# Computed substitutions in an 87-residue minibinder against a DUF1127 domain

The target is a DUF1127 domain-containing protein from Hyphomicrobiales.

Target sequence: MRDYALHRAEASEATGSLALLWTVIRNWRARRAVARLDALDDFLLHDIGVTRTEVRWAAGLPLTVNAALELEEQATRRRRRGQ

Starting binder sequence: MSEILKLLMEVLLGYAKDKKKMKKYVKKVLKTLGFEGPEYEKELIKIAEEIGKKVLKEGKLSEKILEKYARELFREFFKFILRMAAQ

Predicted structure:
Amino acid sequence: MRDYALHRAEASEATGSLALLWTVIRNWRARRAVARLDALDDFLLHDIGVTRTEVRWAAGLPLTVNAALELEEQATRRRRRGQ
Amino acid sequence: MSEILKLLMEVLLGYAKDKKKMKKYVKKVLKTLGFEGPEYEKELIKIAEEIGKKVLKEGKLSEKILEKYARELFREFFKFILRMAAQ
């Protein structure tokens, strides 16, 4: 049983649960987007500044992290190392 | 040449010749990449129009010219994809 007052009264706890749900959905969408990059050839991967190894690594990350952010950060660190 | 790059070349050809064909190929790119939502379509069209103007300024329309700008188009759209995925 759920009434409107229950939704409102549990707003702070429900806000935390809704934020977790949105985080999982966002991270799932990000991981799916990164995984689709594996279908690109090496030429295009090079053009956008990532490696296939980085794409595959990021596509395997757990839903507790944002794979798109992790991919970009890793590729940026590699490029700044002069690699 | 990748399927995505060929489709992006068709987007730029559509900009130069037939805006209905441009939108058709934009939808094909998005379907092939697997990105949903009107915001992806709107942004790809916007970037394609900006880059299509550069294509017209070249004064000739060769496969090499189209490939050059299709690569730029993909790079710019990929930046948007990552921004959307990171939100």

Every structure and every ranking described here was computed; none has been confirmed by experiment.

## L33F + F35I

The first step changed two binder residues: L33, near the end of helix 2, to phenylalanine, and F35, in the loop that follows, to isoleucine. The pair was strongly disfavored by the calculation, and the starting design remained the baseline. In that baseline, L33 made only weak contact with the target's R36 and L40, while F35 rested against the target's A33. F33 gained firmer contact with the target's L37 and L40, but I35 held no lasting contact at all. The loss at 35 may have outweighed the gain at 33, though the pair does not separate the two effects.

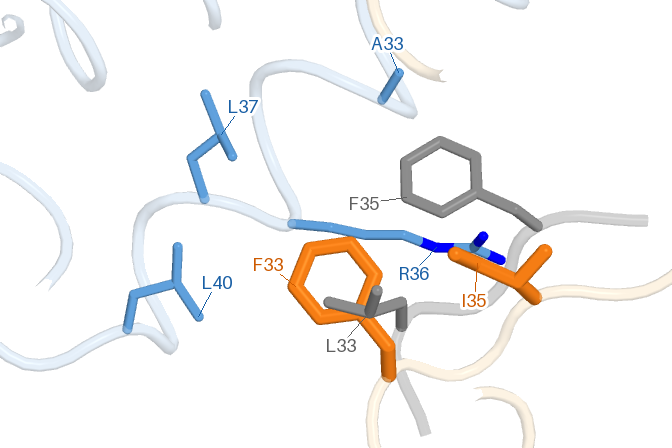
Close-up of L33F and F35I near target residues A33, R36, L37 and L40, with the old side chains gray, the new ones orange and the target's residues blue. Each close-up shows one of several predicted models, with close polar atoms joined by dashes; some don't hold up in repeat predictions, and the text doesn't count them.

## F35L

This step replaced the same loop phenylalanine with leucine, and nothing else. The variant scored far below the baseline, which was kept. F35 had been in contact with the target's A33; with L35 the predicted complex was too uncertain for its contacts to be read. Leucine is nonpolar like phenylalanine but has no aromatic ring, so the ring may matter here.

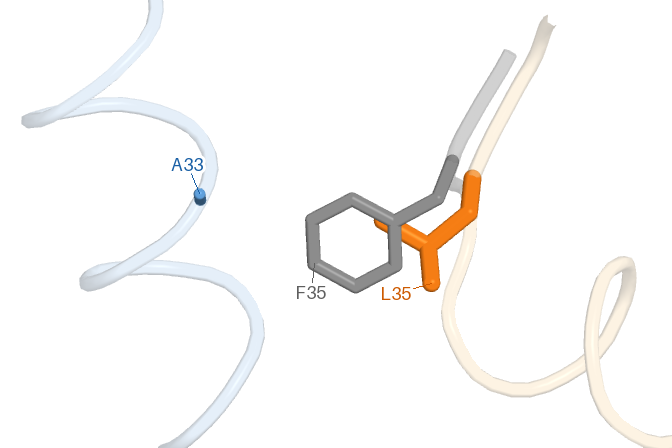
Close-up of F35L with target residue A33.

## R71V

In helix 4 of the binder, R71 was changed to valine. Predicted affinity fell sharply, and the baseline did not change. R71 had lain against the target's F43 and formed a salt bridge with the target's D47. No reliable placement was predicted for V71. A likely reason is charge: valine is neutral and cannot pair with the acidic D47.

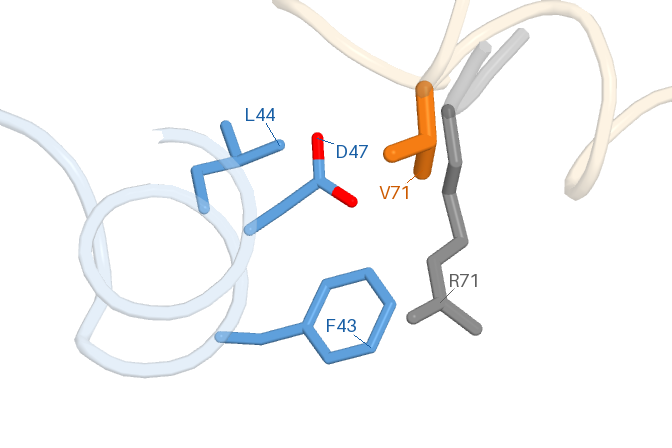
Close-up of R71V with target residues F43, L44 and D47.

## E67R + F78L

Two helix 4 residues were substituted together, E67 with arginine and F78 with leucine. The combination underperformed the baseline in silico by a wide margin and was not carried forward. E67 had no lasting contact with the target, whereas F78 sat against the target's L37 and I48. The complex was again predicted without confidence, so the new contacts explain nothing. The loss of the aromatic ring at 78 is a plausible cause, but this step cannot exclude the charge reversal at 67.

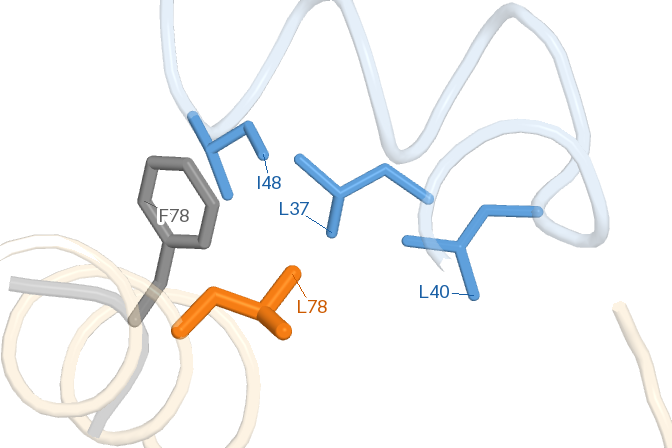
Close-up of F78L with target residues L37, L40 and I48.

## F35Y

Here the loop residue F35 became tyrosine. The substitution was computed to be favorable, a plain improvement, and it was carried forward into a new baseline. Y35 kept the contact with the target's A33, added one with the target's R36, and placed a side-chain hydrogen bond to the backbone of A33. Elsewhere, the binder's L82 lost its contact with the target's A68. Tyrosine keeps the aromatic ring and adds a polar hydroxyl, which probably accounts for the gain.

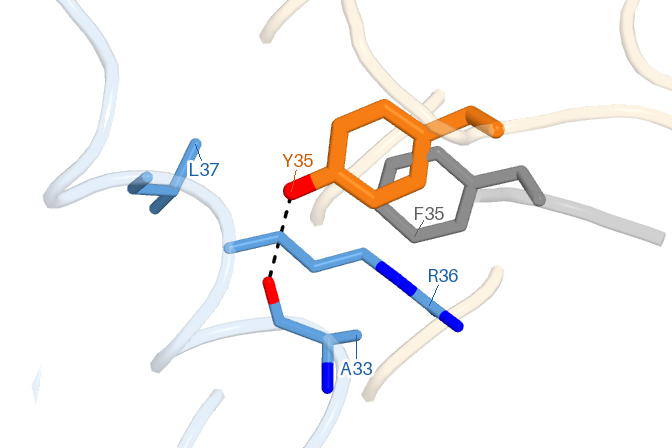
Close-up of F35Y with target residues A33, R36 and L37.

## I4Y + R75Q

This step paired I4Y, in helix 1, with R75Q, in helix 4. The calculation placed the pair far below the new baseline, which stayed in place. I4 had touched the target's L44; Y4 moved to A39 and L40. R75 had contacted the target's D47 and I48 and formed a salt bridge with D47. Q75 stayed against D47 and formed a side-chain hydrogen bond to its backbone, but lost the salt bridge and the contact with I48. The binder's R71 and F74 also lost contacts, with D47 and L44 respectively, while L82 regained A68. Glutamine's lack of charge probably contributed, but the share due to I4Y is unknown.

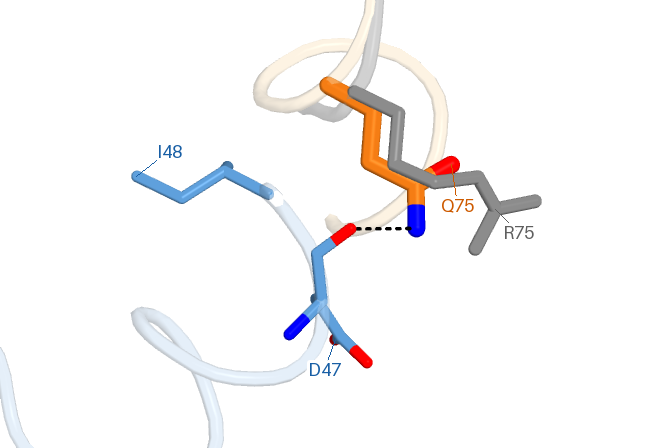
Close-up of R75Q with target residues D47 and I48.

## S2R + F74T

S2, in the loop before helix 1, was changed to arginine, and F74, in helix 4, to threonine. Together they were computed to be highly unfavorable, and the baseline was retained. F74 had covered the target's L40, L44 and I48; T74 kept only L44. S2 had touched L44, and R2 made just a faint contact with D41. The binder's M1 gained contacts with L40, D41 and L44, but R75 lost both its salt bridge with D47 and its contact with I48. Threonine is smaller and more polar than phenylalanine, which may explain the lost coverage, although S2R could also have contributed.

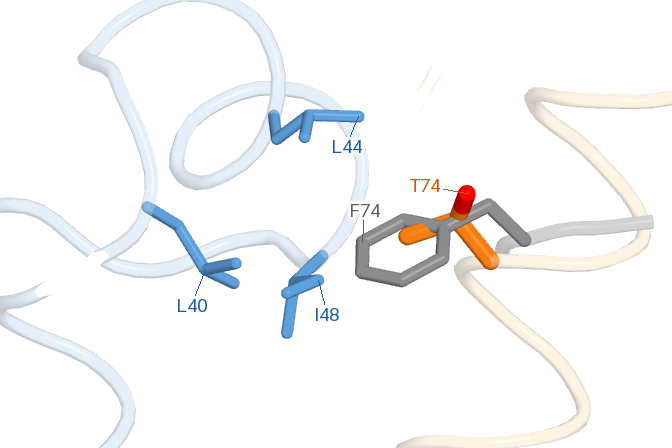
Close-up of F74T with target residues L40, L44 and I48.

## G34S + F74M

Loop residue G34 was replaced by serine and helix 4 residue F74 by methionine. Predicted affinity dropped steeply, so neither substitution was adopted. The backbone of G34 had made a hydrogen bond to the target's R36; S34 lay against R36 without that bond. M74 kept contact with the target's L40 and L44 but lost I48. The binder's I4 and R71 also lost contacts, with L44 and D47, despite new ones from F78 to L40 and from the backbone of A85 to N66. Methionine is nonpolar but not aromatic, so it may replace phenylalanine poorly here; the effect of G34S cannot be told apart.

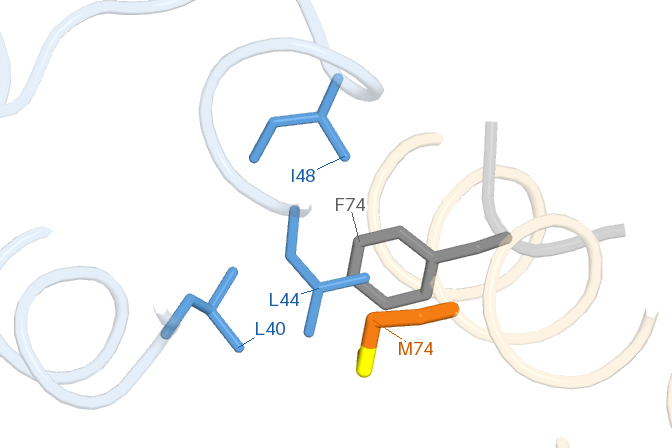
Close-up of F74M with target residues L40, L44 and I48.

## R75N + A85Y

Both substitutions fell in helix 4: R75 to asparagine, and A85, near the chain's end, to tyrosine. The pair ranked far below the baseline, which was unchanged. R75 had supplied the salt bridge to the target's D47, and A85 had lightly touched the target's R26, A30, A33, N66 and A68. No trustworthy arrangement was predicted for the variant. Asparagine cannot replace arginine's charge, and tyrosine is much bulkier than alanine; either change could be responsible.

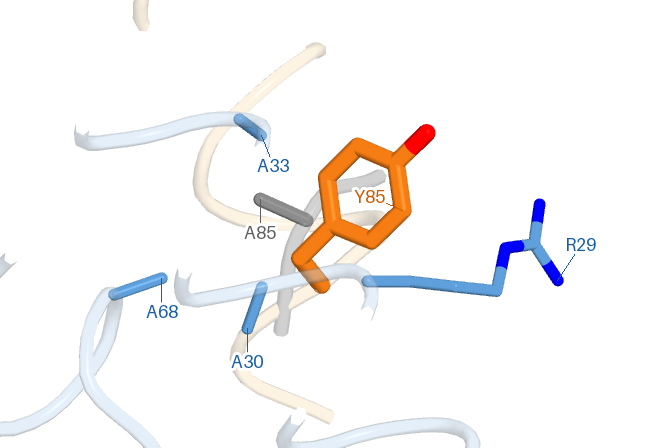
Close-up of A85Y with target residues R29, A30, A33 and A68.

## F74H

F74 in helix 4 was changed to histidine, this time alone. The result was strongly disfavored by the calculation, and phenylalanine stayed. Of the three target residues F74 had covered, L40, L44 and I48, H74 kept only L44. The binder's R71 lost contact with D47 and R75 with I48, while the backbone of Q87 gained a hydrogen bond to R26. Histidine is aromatic but more polar than phenylalanine, which probably suits this greasy patch less well.

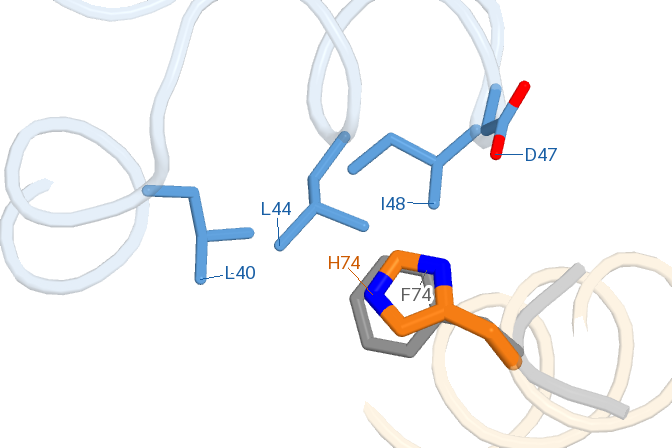
Close-up of F74H with target residues L40, L44, D47 and I48.

## F78L

F78 in helix 4 was replaced by leucine without any partner. This variant scored far below the baseline and was dropped. F78 had touched the target's L37 and I48; L78 touched L40 instead, and the whole predicted pose shifted. The binder's R71 lost contact with F43 and D47 and formed a salt bridge with D41, and I4 lost L44. K79 and L82 made new contacts, with I48 and L37. The smaller, non-aromatic leucine seems unable to hold the original arrangement.

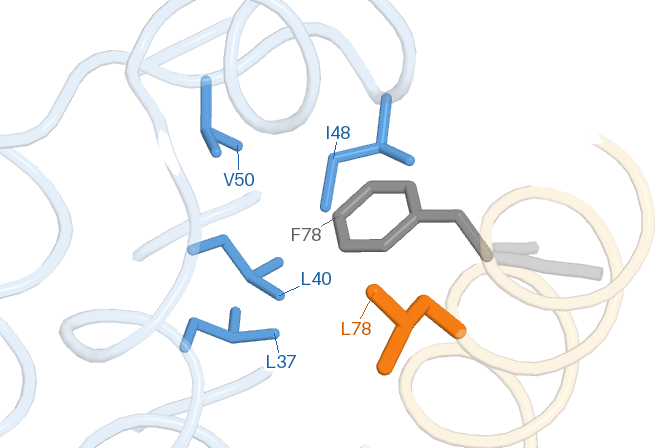
Close-up of F78L with target residues L37, L40, I48 and V50.

## L82I + A86I

Two positions near the end of helix 4, L82 and A86, were both changed to isoleucine. The pair outperformed the baseline in silico by a plain margin, and both substitutions were carried forward. L82 had made only weak contact with the target's A68, L71 and E72; I82 settled against E72. At 86, the backbone hydrogen bond to the target's N66 was kept, and the side chain reached A68 as well as L69. R75 lost its contact with I48. Isoleucine offers more nonpolar surface than alanine, which may have helped at 86, but the pair does not show how much each change contributed.

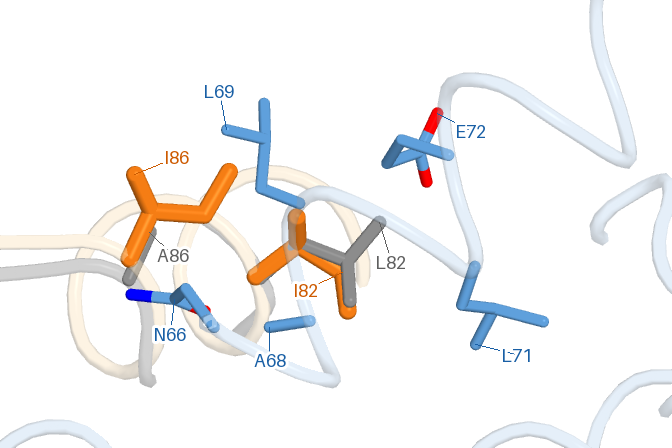
Close-up of A86I and L82I with target residues N66, A68, L69, L71 and E72.

## Y35S + F78L

This step changed the loop residue Y35 to serine and the helix 4 residue F78 to leucine. The double variant was computed to be far less favorable than the baseline, which held. Y35 had provided the hydrogen bond to the backbone of the target's A33 and contacts with A33 and R36, while F78 had covered L37 and I48. The new complex could not be placed with confidence. Both substitutions remove an aromatic ring, a likely source of the loss, though the step does not divide it between them.

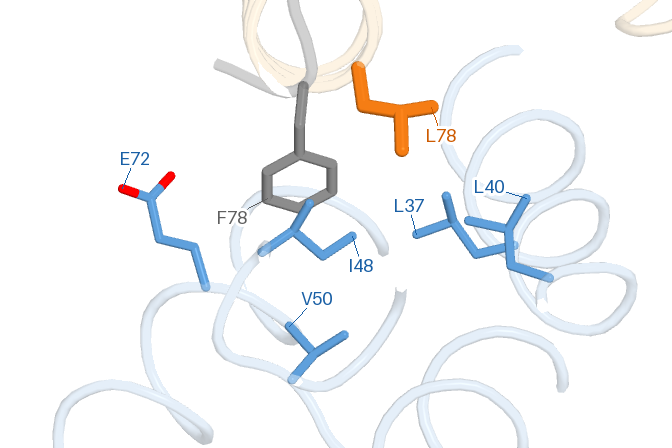
Close-up of F78L with target residues L37, L40, I48, V50 and E72.

## I86F

I86, near the end of helix 4, was changed to phenylalanine. Predicted affinity fell by a large amount, and isoleucine was kept. F86 retained contact with the target's L69 but lost A68 and the backbone hydrogen bond to N66. The binder's Y35 lost R36 and A85 lost A30, while I82 gained A68. The larger ring may be too bulky for this site.

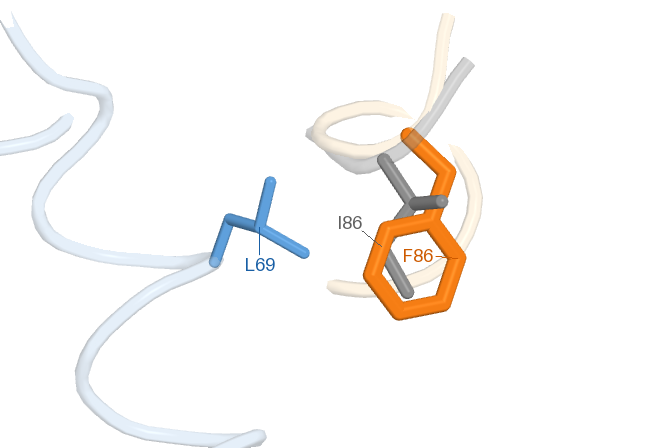
Close-up of I86F with target residue L69, the old binder laid onto the new pose.

## E50K

In helix 3, E50 was changed to lysine, reversing its charge. The variant scored level with the baseline, and the existing design was kept. Neither E50 nor K50 made a lasting contact with the target, which fits the absence of a clear effect.

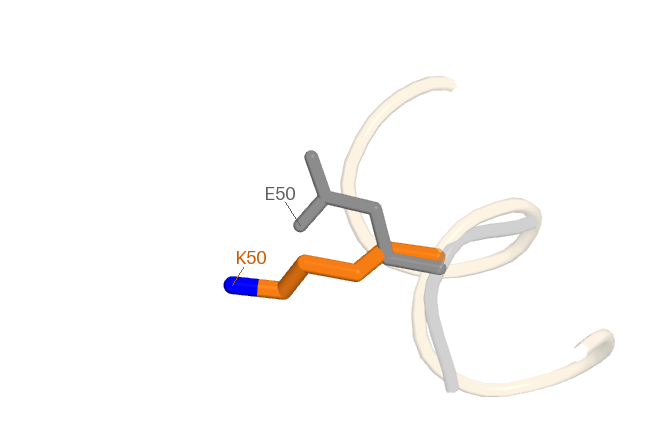
Close-up of E50K, with no target residue close enough to be drawn.

## Y35V + F74I

The loop residue Y35 was changed to valine and the helix 4 residue F74 to isoleucine. The pair underperformed the baseline by a wide margin and was set aside. V35 lost the hydrogen bond to A33 and kept only a slight contact with the target's R36. I74 still touched L44 and I48 but no longer L40. The binder's I4 and I82 lost L44 and E72, whereas F78 gained L40 and the backbone of Q87 a hydrogen bond to R26. Both new side chains are nonpolar but lack a ring, which may be why they fell short; their separate effects remain unknown.

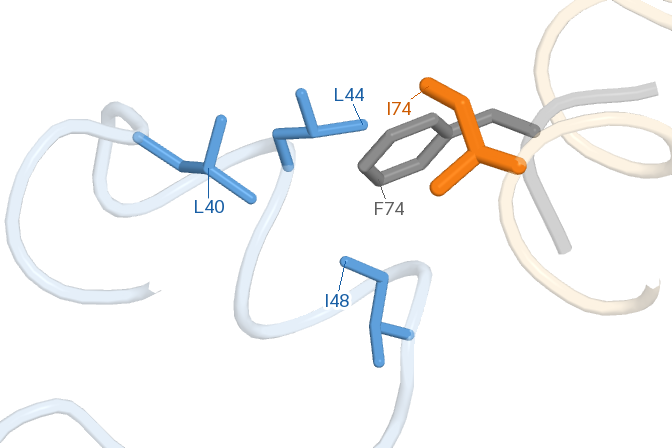
Close-up of F74I with target residues L40, L44 and I48.

## Final design

The best design overall carries F35Y, L82I and A86I. Its predicted affinity is far above that of the starting design, and its interface is predicted with confidence.

Final binder sequence: MSEILKLLMEVLLGYAKDKKKMKKYVKKVLKTLGYEGPEYEKELIKIAEEIGKKVLKEGKLSEKILEKYARELFREFFKFIIRMAIQ

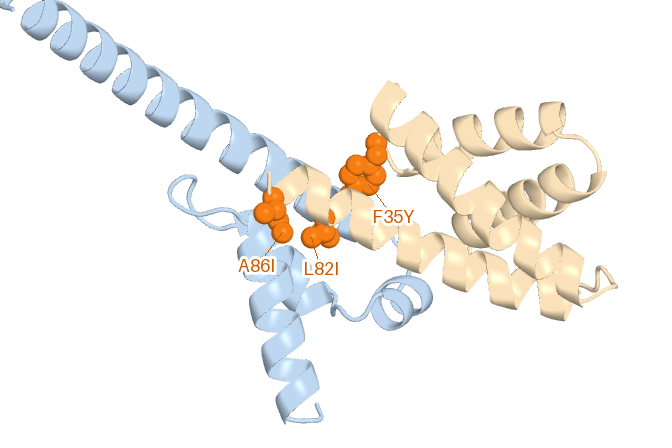
The whole final complex, with the target pale blue, the binder pale orange and the side chains that differ from the start shown as orange spheres.

## What this target wants from a binder

The predictions favor a binder whose helix 4 sets aromatic rings against the target's nonpolar patch and arginines beside its acidic D47. Phenylalanine at 74 covers L40, L44 and I48. Histidine alone was much worse there, and threonine, methionine and isoleucine each appeared in poor pairs. Phenylalanine at 78 covers L37 and I48, and leucine alone was a poor substitute.

Position 71 calls for arginine, since neutral valine lost heavily. Arginine also looks best at 75, where glutamine and asparagine both appeared in failing pairs, so the evidence there is less direct.

In the loop, position 35 favors an aromatic side chain, and tyrosine, which can also hydrogen-bond to the backbone of A33, above phenylalanine. Leucine alone failed; isoleucine, serine and valine did so in company. Keeping glycine at 34 is the cautious choice, because serine was tried only alongside another change.

Near the end of helix 4, isoleucine at 82 and 86 is favored as a pair. At 86, a medium-sized nonpolar side chain appears to suit A68 and L69, while phenylalanine is disfavored. Small alanine at 85 is the safer choice, though tyrosine there was never tested alone. Position 50 lies away from the interface, and reversing its charge made no clear difference.

The changes to avoid, by these predictions, are those that strip rings from 35, 74 or 78, remove the positive charge at 71 or probably 75, or crowd position 86.